The most distinctive feature of this site is an asparagine in a loop, set among greasy and basic neighbors on the surface of a bacterial protein, the Peptidase M15A C-terminal domain-containing protein. The binder here is a minibinder of 92 residues.

Target sequence: MKRSELLAEVQKNFKITELVCPHVYQRDGEKAWRYFSNEFLETLVAIRNILGLPMTINNWVGGGQYSQRGLRCNICDLVASKTRSGLLYVSAHMLAQGFDFSTTIPSHNVREILKKNASKLPYPIRLEKDTSWVHVDLYRVDDKKKITEFNG

Starting binder sequence: QEEDSEREYYKRYIDLLIDILEQFIKILRLRFKSKNSKIRVKLIFTVNDFAMRFRGIIQAYKYGDVDEDSIKDAKKLKKKMKKIFDDFKKAQ

That asparagine is N74 of the target. Around it lay a patch formed by I75, A80, T83 and the G86–L88 loop, with M94 and L95 close by. Further along, the target turned basic, with R27, K31 and R34 on a helix, and then ran on to Y35, S37 and N38. The binder's helix 2 covered most of this surface: I44 and F45 packed on the greasy patch, and Q59 and Y63 reached the Y35–N38 stretch. Helix 3 contributed D73, which paired with K31 and R34. These effects are computed, not measured: both the structures and the judgments of binding come from prediction. Each variant below is compared with the template, meaning the best design so far.

The first variant combined two swaps in helix 2, F to L at position 45 and D to P at position 49. Binding to the target was predicted to be severely impaired. In the template, F45 packed on N74, I75, A80, T83 and R84 and made a backbone hydrogen bond to N74, while D49 packed on N74. In the variant, neither new residue could be placed reliably. Proline fits poorly inside a helix, which may be why, though the two swaps were not separated. The template stayed as it was.

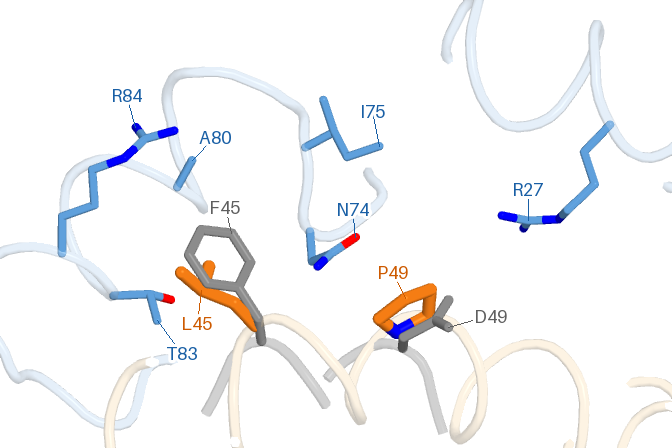
F to L at position 45 and D to P at position 49, with the old side chains in gray, the new ones in orange and target residues including N74, I75, A80 and T83 in blue. Throughout, dashed lines are the polar contacts of just the one model drawn; the text counts only contacts that most of the models share.

Next came I to S at position 44 with F to N at position 45, neighbors in helix 2. The binder was predicted to hold the target more loosely than the template did. I44 had packed on T83, G86, L87 and L88, and S44 kept only traces of that contact. N45 formed a hydrogen bond to N74 but gave up the packing of F45. New hydrogen bonds from R31 to the backbone of G86 and from N48 to T83 did not make up the difference, and Q59 lost its bond to the backbone of Y35. Small or polar side chains probably covered this greasy patch too poorly. The template was kept.

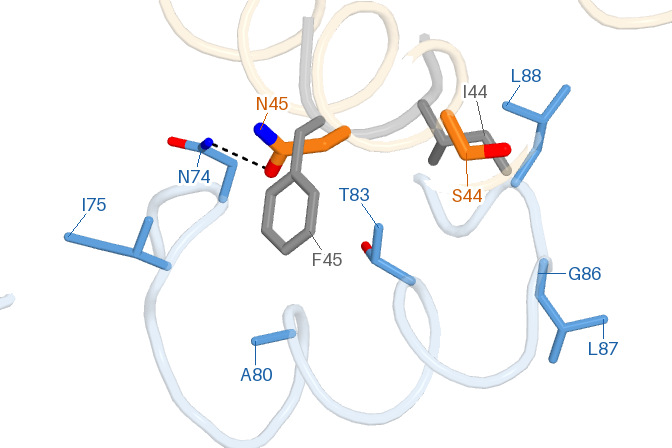
I to S at position 44 and F to N at position 45, beside target residues N74, I75, A80, T83, G86, L87 and L88.

The third variant paired R to H at position 40 with D to S at position 49, both in helix 2. Together they seemed to hurt predicted binding. H40 preserved the hydrogen bond that R40 had made to the backbone of G86, and packed on G86 as well. S49 lost most of the contact D49 had with N74, perhaps because serine is shorter. Elsewhere Q59 packed on S37, D65 formed a salt bridge with R3, and D69 packed on K31, so the contacts account for the decline only in part. The template did not change.

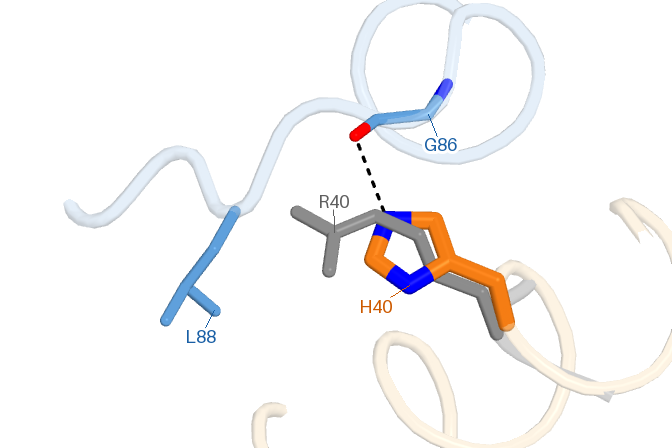
R to H at position 40, beside target residues G86 and L88.

Then V to D at position 41 was tried with Q to G at position 59, again in helix 2. The verdict was greatly reduced predicted binding. V41 had packed on T83 and R84, and the side chain of Q59 had hydrogen-bonded the backbone of Y35. Neither replacement had a dependable position in the model. Glycine has no side chain with which to replace the lost hydrogen bond, a likely part of the trouble, but the share of each swap is unknown. The template stood.

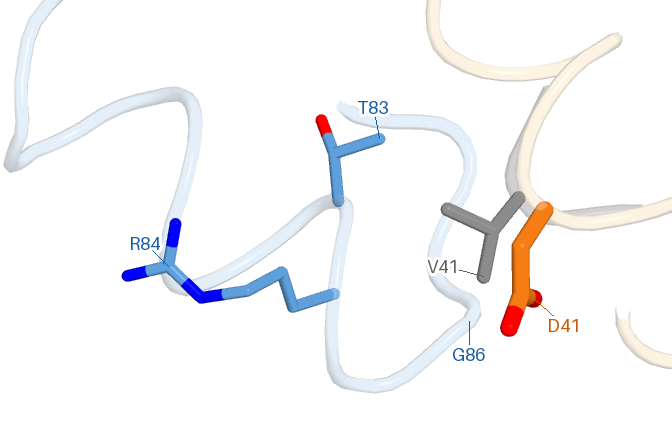
V to D at position 41, beside target residues T83, R84 and G86.

Another helix 2 pair followed, R to I at position 55 and Q to E at position 59. Predicted binding to the target was badly impaired. I55 still packed on L95, as R55 had. E59 packed on S37 but no longer hydrogen-bonded the backbone of Y35, and a new bond from N48 to T83 did not compensate. The lost hydrogen bond at position 59 is the clearest candidate for the cause, though the swaps were made together. The template remained in place.

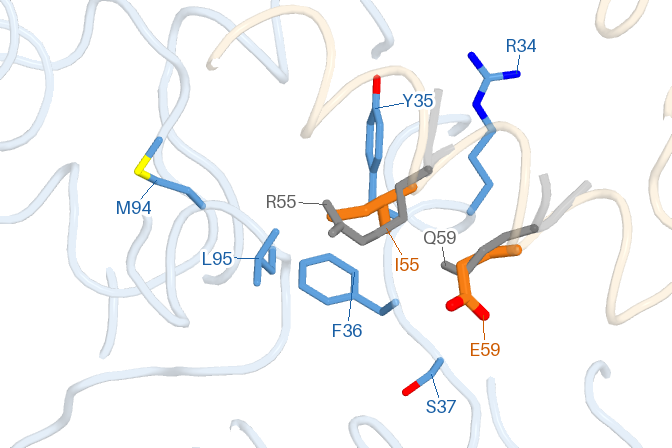
R to I at position 55 and Q to E at position 59, beside target residues including Y35, S37 and L95.

The next variant carried R to M at position 40 and V to A at position 41. The modelled binder held the target far more loosely than the template did. M40 made no lasting contact, so the hydrogen bond to the backbone of G86 was gone, and A41 only grazed T83 where V41 had packed on both T83 and R84. N48 also came away from N74, while D69 packed on K31. Alanine is probably too small to fill the space valine had occupied. The template was retained.

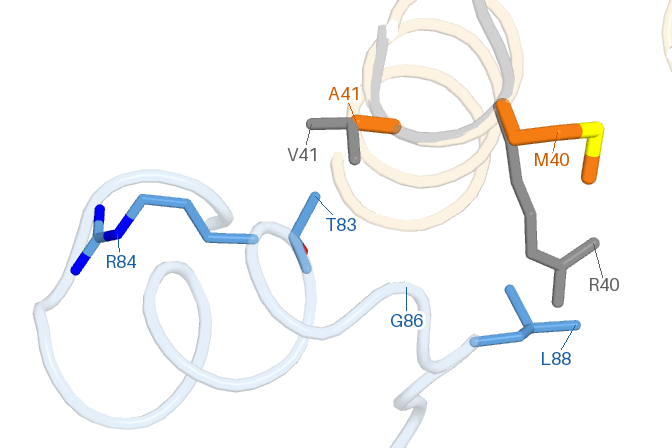
R to M at position 40 and V to A at position 41, beside target residues T83, R84, G86 and L88.

F to E at position 32, in helix 1, was then joined to Y to W at position 63, in helix 2. The pair seemed neutral for predicted binding. Position 32 had no steady target contact before or after. W63 packed on R3, S37 and N38 just as Y63 had, but without the hydrogen bond to the backbone of N38. The broad aromatic surface, present in both residues, may matter more here than that bond. With no gain to carry forward, the template was unchanged.

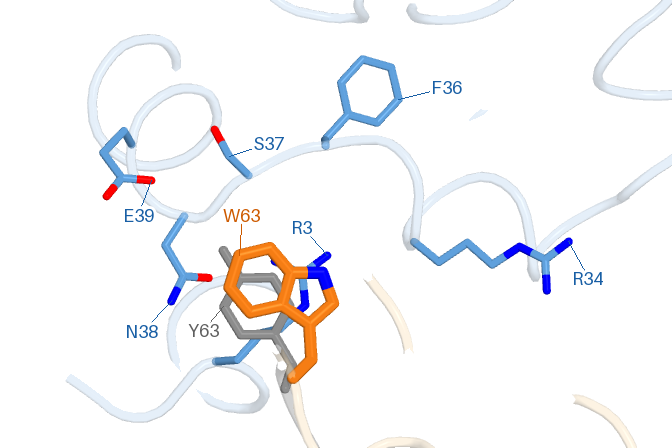
Y to W at position 63, beside target residues including R3, S37 and N38.

R to I at position 40 and I to F at position 44 came next. The verdict was reduced predicted binding. I40 lost the contact with G86. F44 still packed on G86, L87 and L88 but no longer on T83, and M52 left Y35. Several contacts appeared: I25 on L88, Q59 on S37, and a salt bridge between K62 and E39 of the target. The larger phenylalanine may have suited the space beside T83 less well than isoleucine. The template was not replaced.

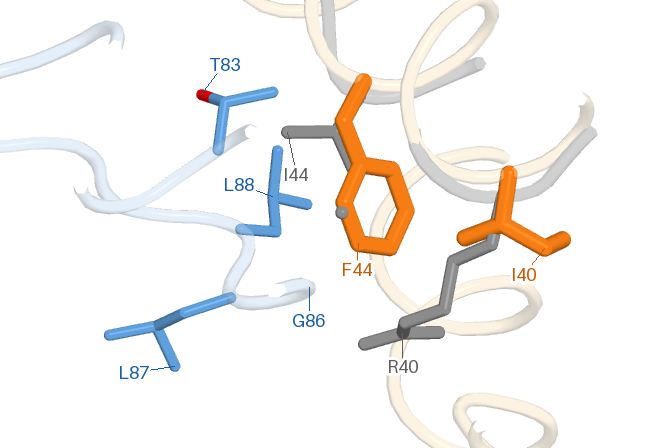
R to I at position 40 and I to F at position 44, beside target residues T83, G86, L87 and L88.

The following variant had F to I at position 32, in helix 1, and Q to N at position 59, in helix 2. Predicted binding to the target was improved. Position 32 again touched nothing on the target. The side chain of N59 hydrogen-bonded the backbone of both R34 and Y35, where Q59 had reached only Y35, and K62 gained a salt bridge with E39. The shorter amide seems to suit this stretch of exposed backbone, although the part played by position 32 was not isolated. Both swaps were carried forward into a new template.

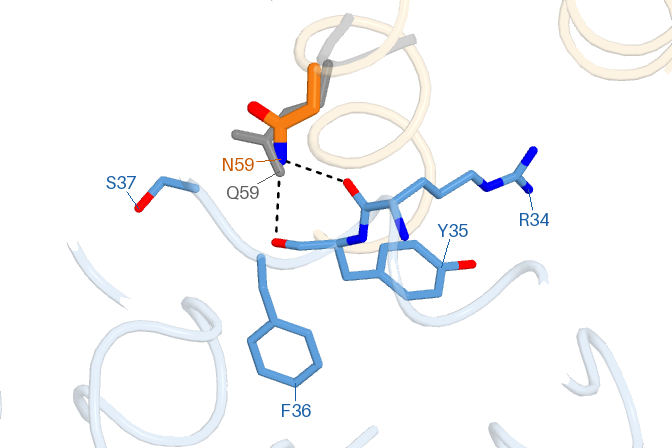
Q to N at position 59, beside target residues R34, Y35, F36 and S37.

On that template, V to I at position 41, in helix 2, was combined with D to Y at position 69, in helix 3. The binder was predicted to hold the target more tightly than the template did. I41 packed on T83 and R84, as V41 had. D69 had come only slightly near K31, whereas Y69 packed on K31 and R34 and hydrogen-bonded D28. R40 bonded to the backbone of G86, the backbone of G56 bonded to R34, and D65 paired with R3, while the bridge from K62 to E39 was lost. The large ring of tyrosine probably covered the basic helix better than the small aspartate. Both swaps became part of the template.

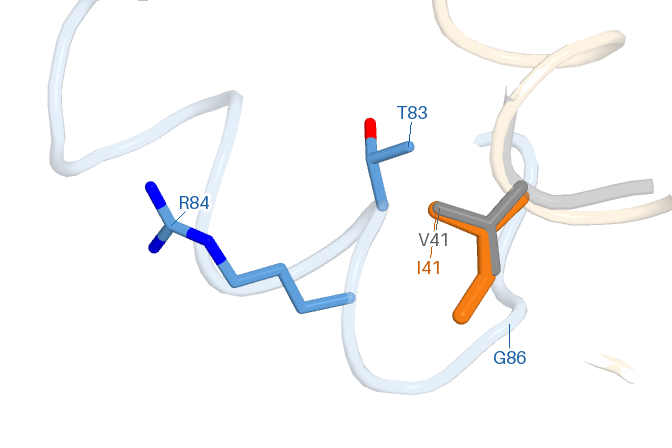
V to I at position 41, beside target residues T83, R84 and G86.

F to I at position 45, in helix 2, was next tested with D to E at position 86, in helix 3. The pair seemed to hurt predicted binding. Position 86 made no steady contact either way. I45 kept the backbone hydrogen bond to N74 but packed only on T83, losing N74, I75 and A80. I41 also lost its packing on T83 and R84, and N48 its packing on N74. Isoleucine lacks the flat, wide ring that had spanned this patch, a plausible reason for the drop. The template stayed.

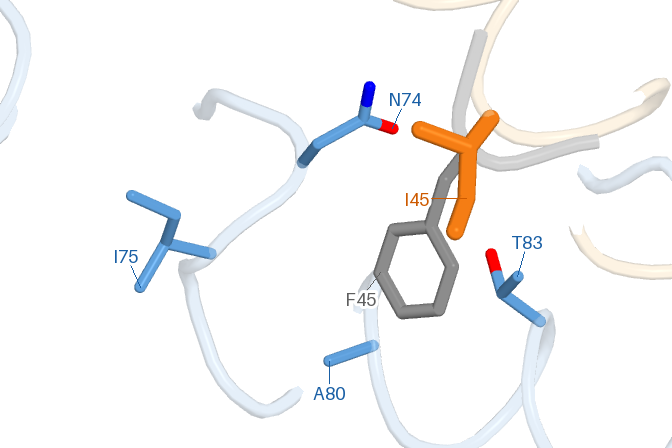
F to I at position 45, beside target residues N74, I75, A80 and T83.

N to E at position 59 then appeared with Y to H at position 69. The verdict was greatly reduced predicted binding. E59 packed on S37 and lost both hydrogen bonds to the backbone of R34 and Y35. H69 packed on K31 alone, without R34 or the bond to D28. New contacts from V47 to L88, N48 to T83 and R55 to Q97 did not offset this, and M52 and G56 lost contacts with Y35 and R34. Both swaps removed good contacts, so the blame cannot be divided. The template was left alone.

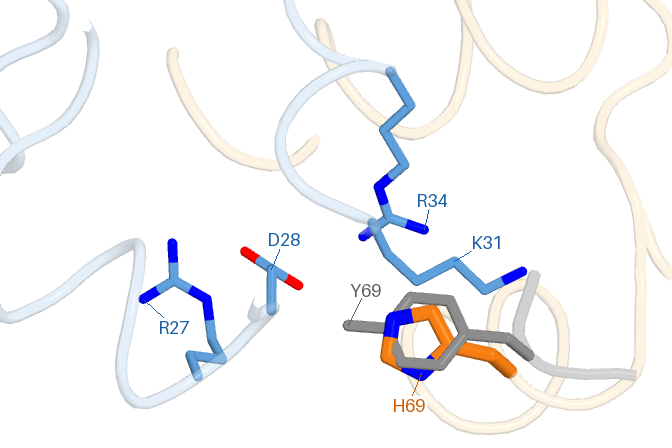
Y to H at position 69, beside target residues R27, D28, K31 and R34.

Two positions away from the interface were changed next, S to I at position 37, in helix 2, and F to S at position 88, in helix 3. Predicted binding to the target was improved. Neither residue touched the target before or after. Elsewhere V47 packed on L88 and N48 hydrogen-bonded T83, while R40 lost its bond to the backbone of G86. These shifts do not clearly explain the gain, which may be indirect. Both swaps entered the template.

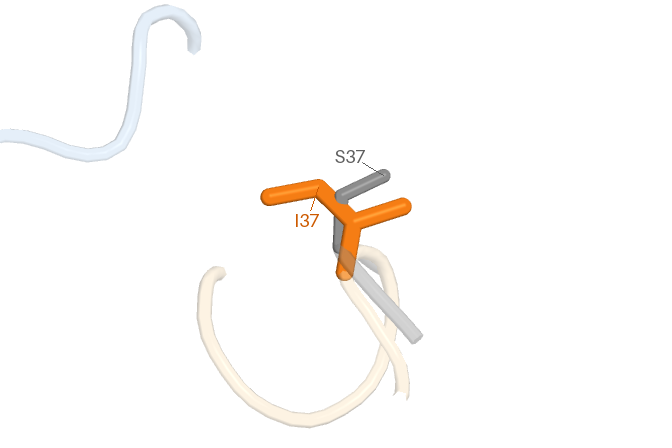
S to I at position 37, with no target residue close enough to be drawn.

R to Y at position 31, in helix 1, was paired with Y to I at position 69, in helix 3. The modelled binder held on more loosely than the template did. Y31 packed on L88, which R31 had hardly reached. I69, however, kept only a faint contact with K31 and lost both R34 and the bond to D28. The backbone bond from G56 to R34 and the salt bridges from D65 to R3 and D67 to K31 also vanished, while R55 bonded to Q97. Isoleucine can neither hydrogen-bond through its side chain nor offer an aromatic ring, which may explain much of this. The template was kept.

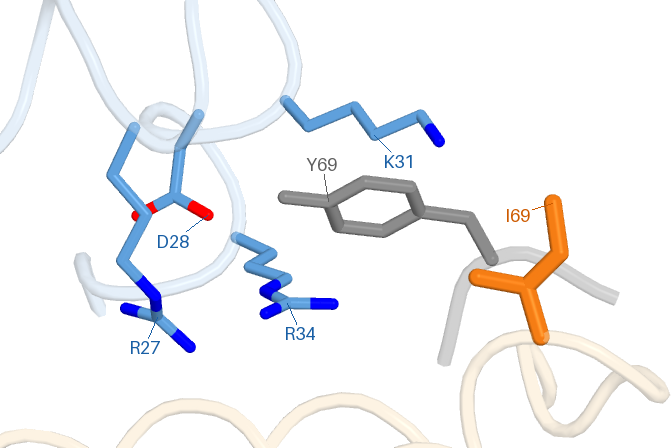
Y to I at position 69, beside target residues R27, D28, K31 and R34.

N to H at position 48 and A to Y at position 51, both in helix 2, followed. They seemed neutral for predicted binding, despite many added contacts. H48 kept N74, M94 and the hydrogen bond to T83, and added V79, L88, Y89 and a bond to the backbone of Y89. Y51 bonded to that same backbone and packed on V90, M94 and L95, where A51 had scarcely met L95. The contacts do not show why so much new surface brought no advantage. The template held its place.

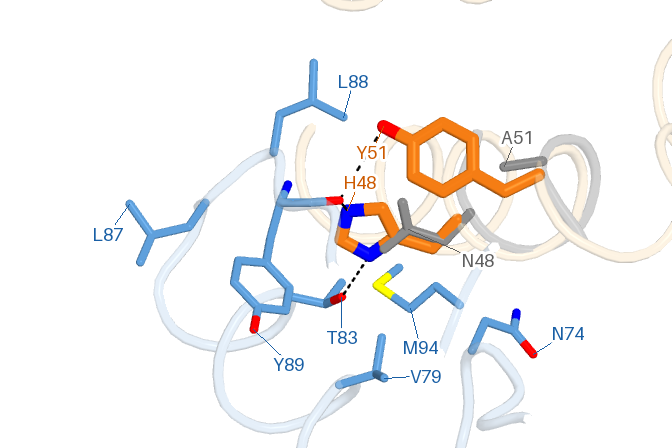
N to H at position 48 and A to Y at position 51, beside target residues including N74, T83, L88, Y89 and M94.

R to G at position 31, in helix 1, and I to L at position 57, in helix 2, were then combined. The verdict was unchanged predicted binding. R31 had only skimmed L88, and G31 made no steady contact; L57 stayed at the edge of R34, as I57 had. V47 lost its packing on L88 and N48 its hydrogen bond to T83, apparently at little cost. Both swapped positions were marginal to the interface, which fits the flat result. The template did not move.

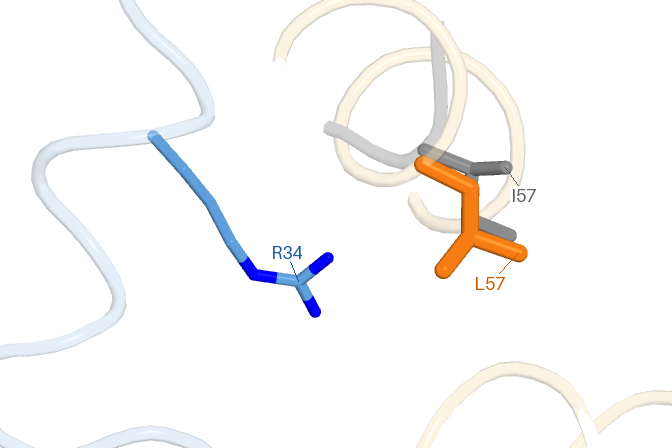
I to L at position 57, beside target residue R34.

F to I at position 45 returned, this time with Y to E at position 69. Predicted binding to the target was severely impaired. I45 kept its backbone bond to N74 and packed on N74 and T83, but lost I75 and A80. E69 formed a salt bridge with K31, yet gave up R34 and the bond to D28. D49 paired with R27, and N48 exchanged its bond to T83 for one to N74. A single favorable charge pair probably could not replace the broad contact of tyrosine, though position 45 had changed too. The template was unaltered.

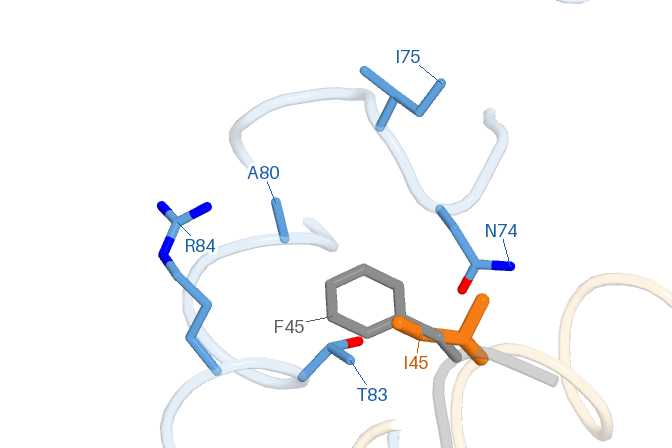
F to I at position 45, beside target residues N74, I75, A80, T83 and R84.

F to L at position 45 was also tried with Y to R at position 69. The modelled binder held the target far more loosely than the template did. L45 kept the backbone bond to N74 but packed only on T83. R69 sat near K31, like charge beside like charge, and lost the contacts with D28 and R34. N48, D49 and R55 lost contacts with T83, N74 and L95 as well. Repulsion at position 69 is a likely contributor, alongside the thinner packing at position 45. The template remained.

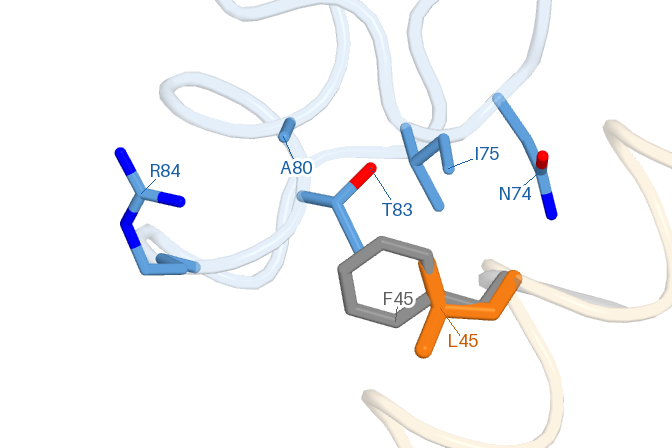
F to L at position 45, beside target residues N74, I75, A80, T83 and R84.

The best design overall was therefore the template with I32, I37, I41, N59, Y69 and S88, predicted to bind far better than the starting binder.

Final binder sequence: QEEDSEREYYKRYIDLLIDILEQFIKILRLRIKSKNIKIRIKLIFTVNDFAMRFRGIINAYKYGDVDEYSIKDAKKLKKKMKKIFDDSKKAQ

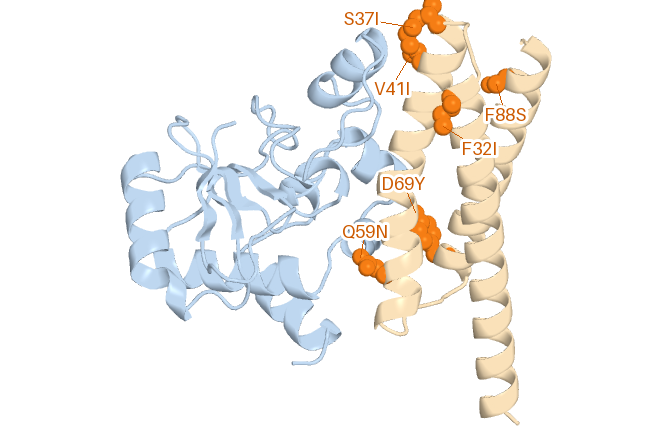
The whole final complex, with the target in pale blue, the binder in pale orange and the side chains that differ from the start shown as orange spheres.

What this target wants from a binder, so far as the predictions show, is a greasy helix face against N74, T83 and the G86–L88 loop. They favor phenylalanine at position 45, where leucine, isoleucine and asparagine all came with weaker binding, and isoleucine at position 44, where serine and phenylalanine did. At position 41 they favor a branched greasy residue, valine or isoleucine, over alanine or aspartate. Every one of these swaps had a partner, so the preferences are likely, not proven.

Toward R34 and Y35, the predictions favor asparagine at position 59, whose side chain can hydrogen-bond the exposed backbone; glutamate there came with large losses twice, and glycine once. Against the basic helix they favor tyrosine at position 69, which packed on K31 and R34 and bonded to D28. Histidine, isoleucine, glutamate and arginine each gave up part of that, again always alongside another swap. At position 63, tyrosine and tryptophan served about equally well.

The things to avoid are small or charged side chains facing the greasy patch, added positive charge near K31, and proline within helix 2. Extra contacts alone are a poor guide, since the well-connected pair at positions 48 and 51 brought no predicted gain, while swaps at positions 37 and 88, far from the target, came with one.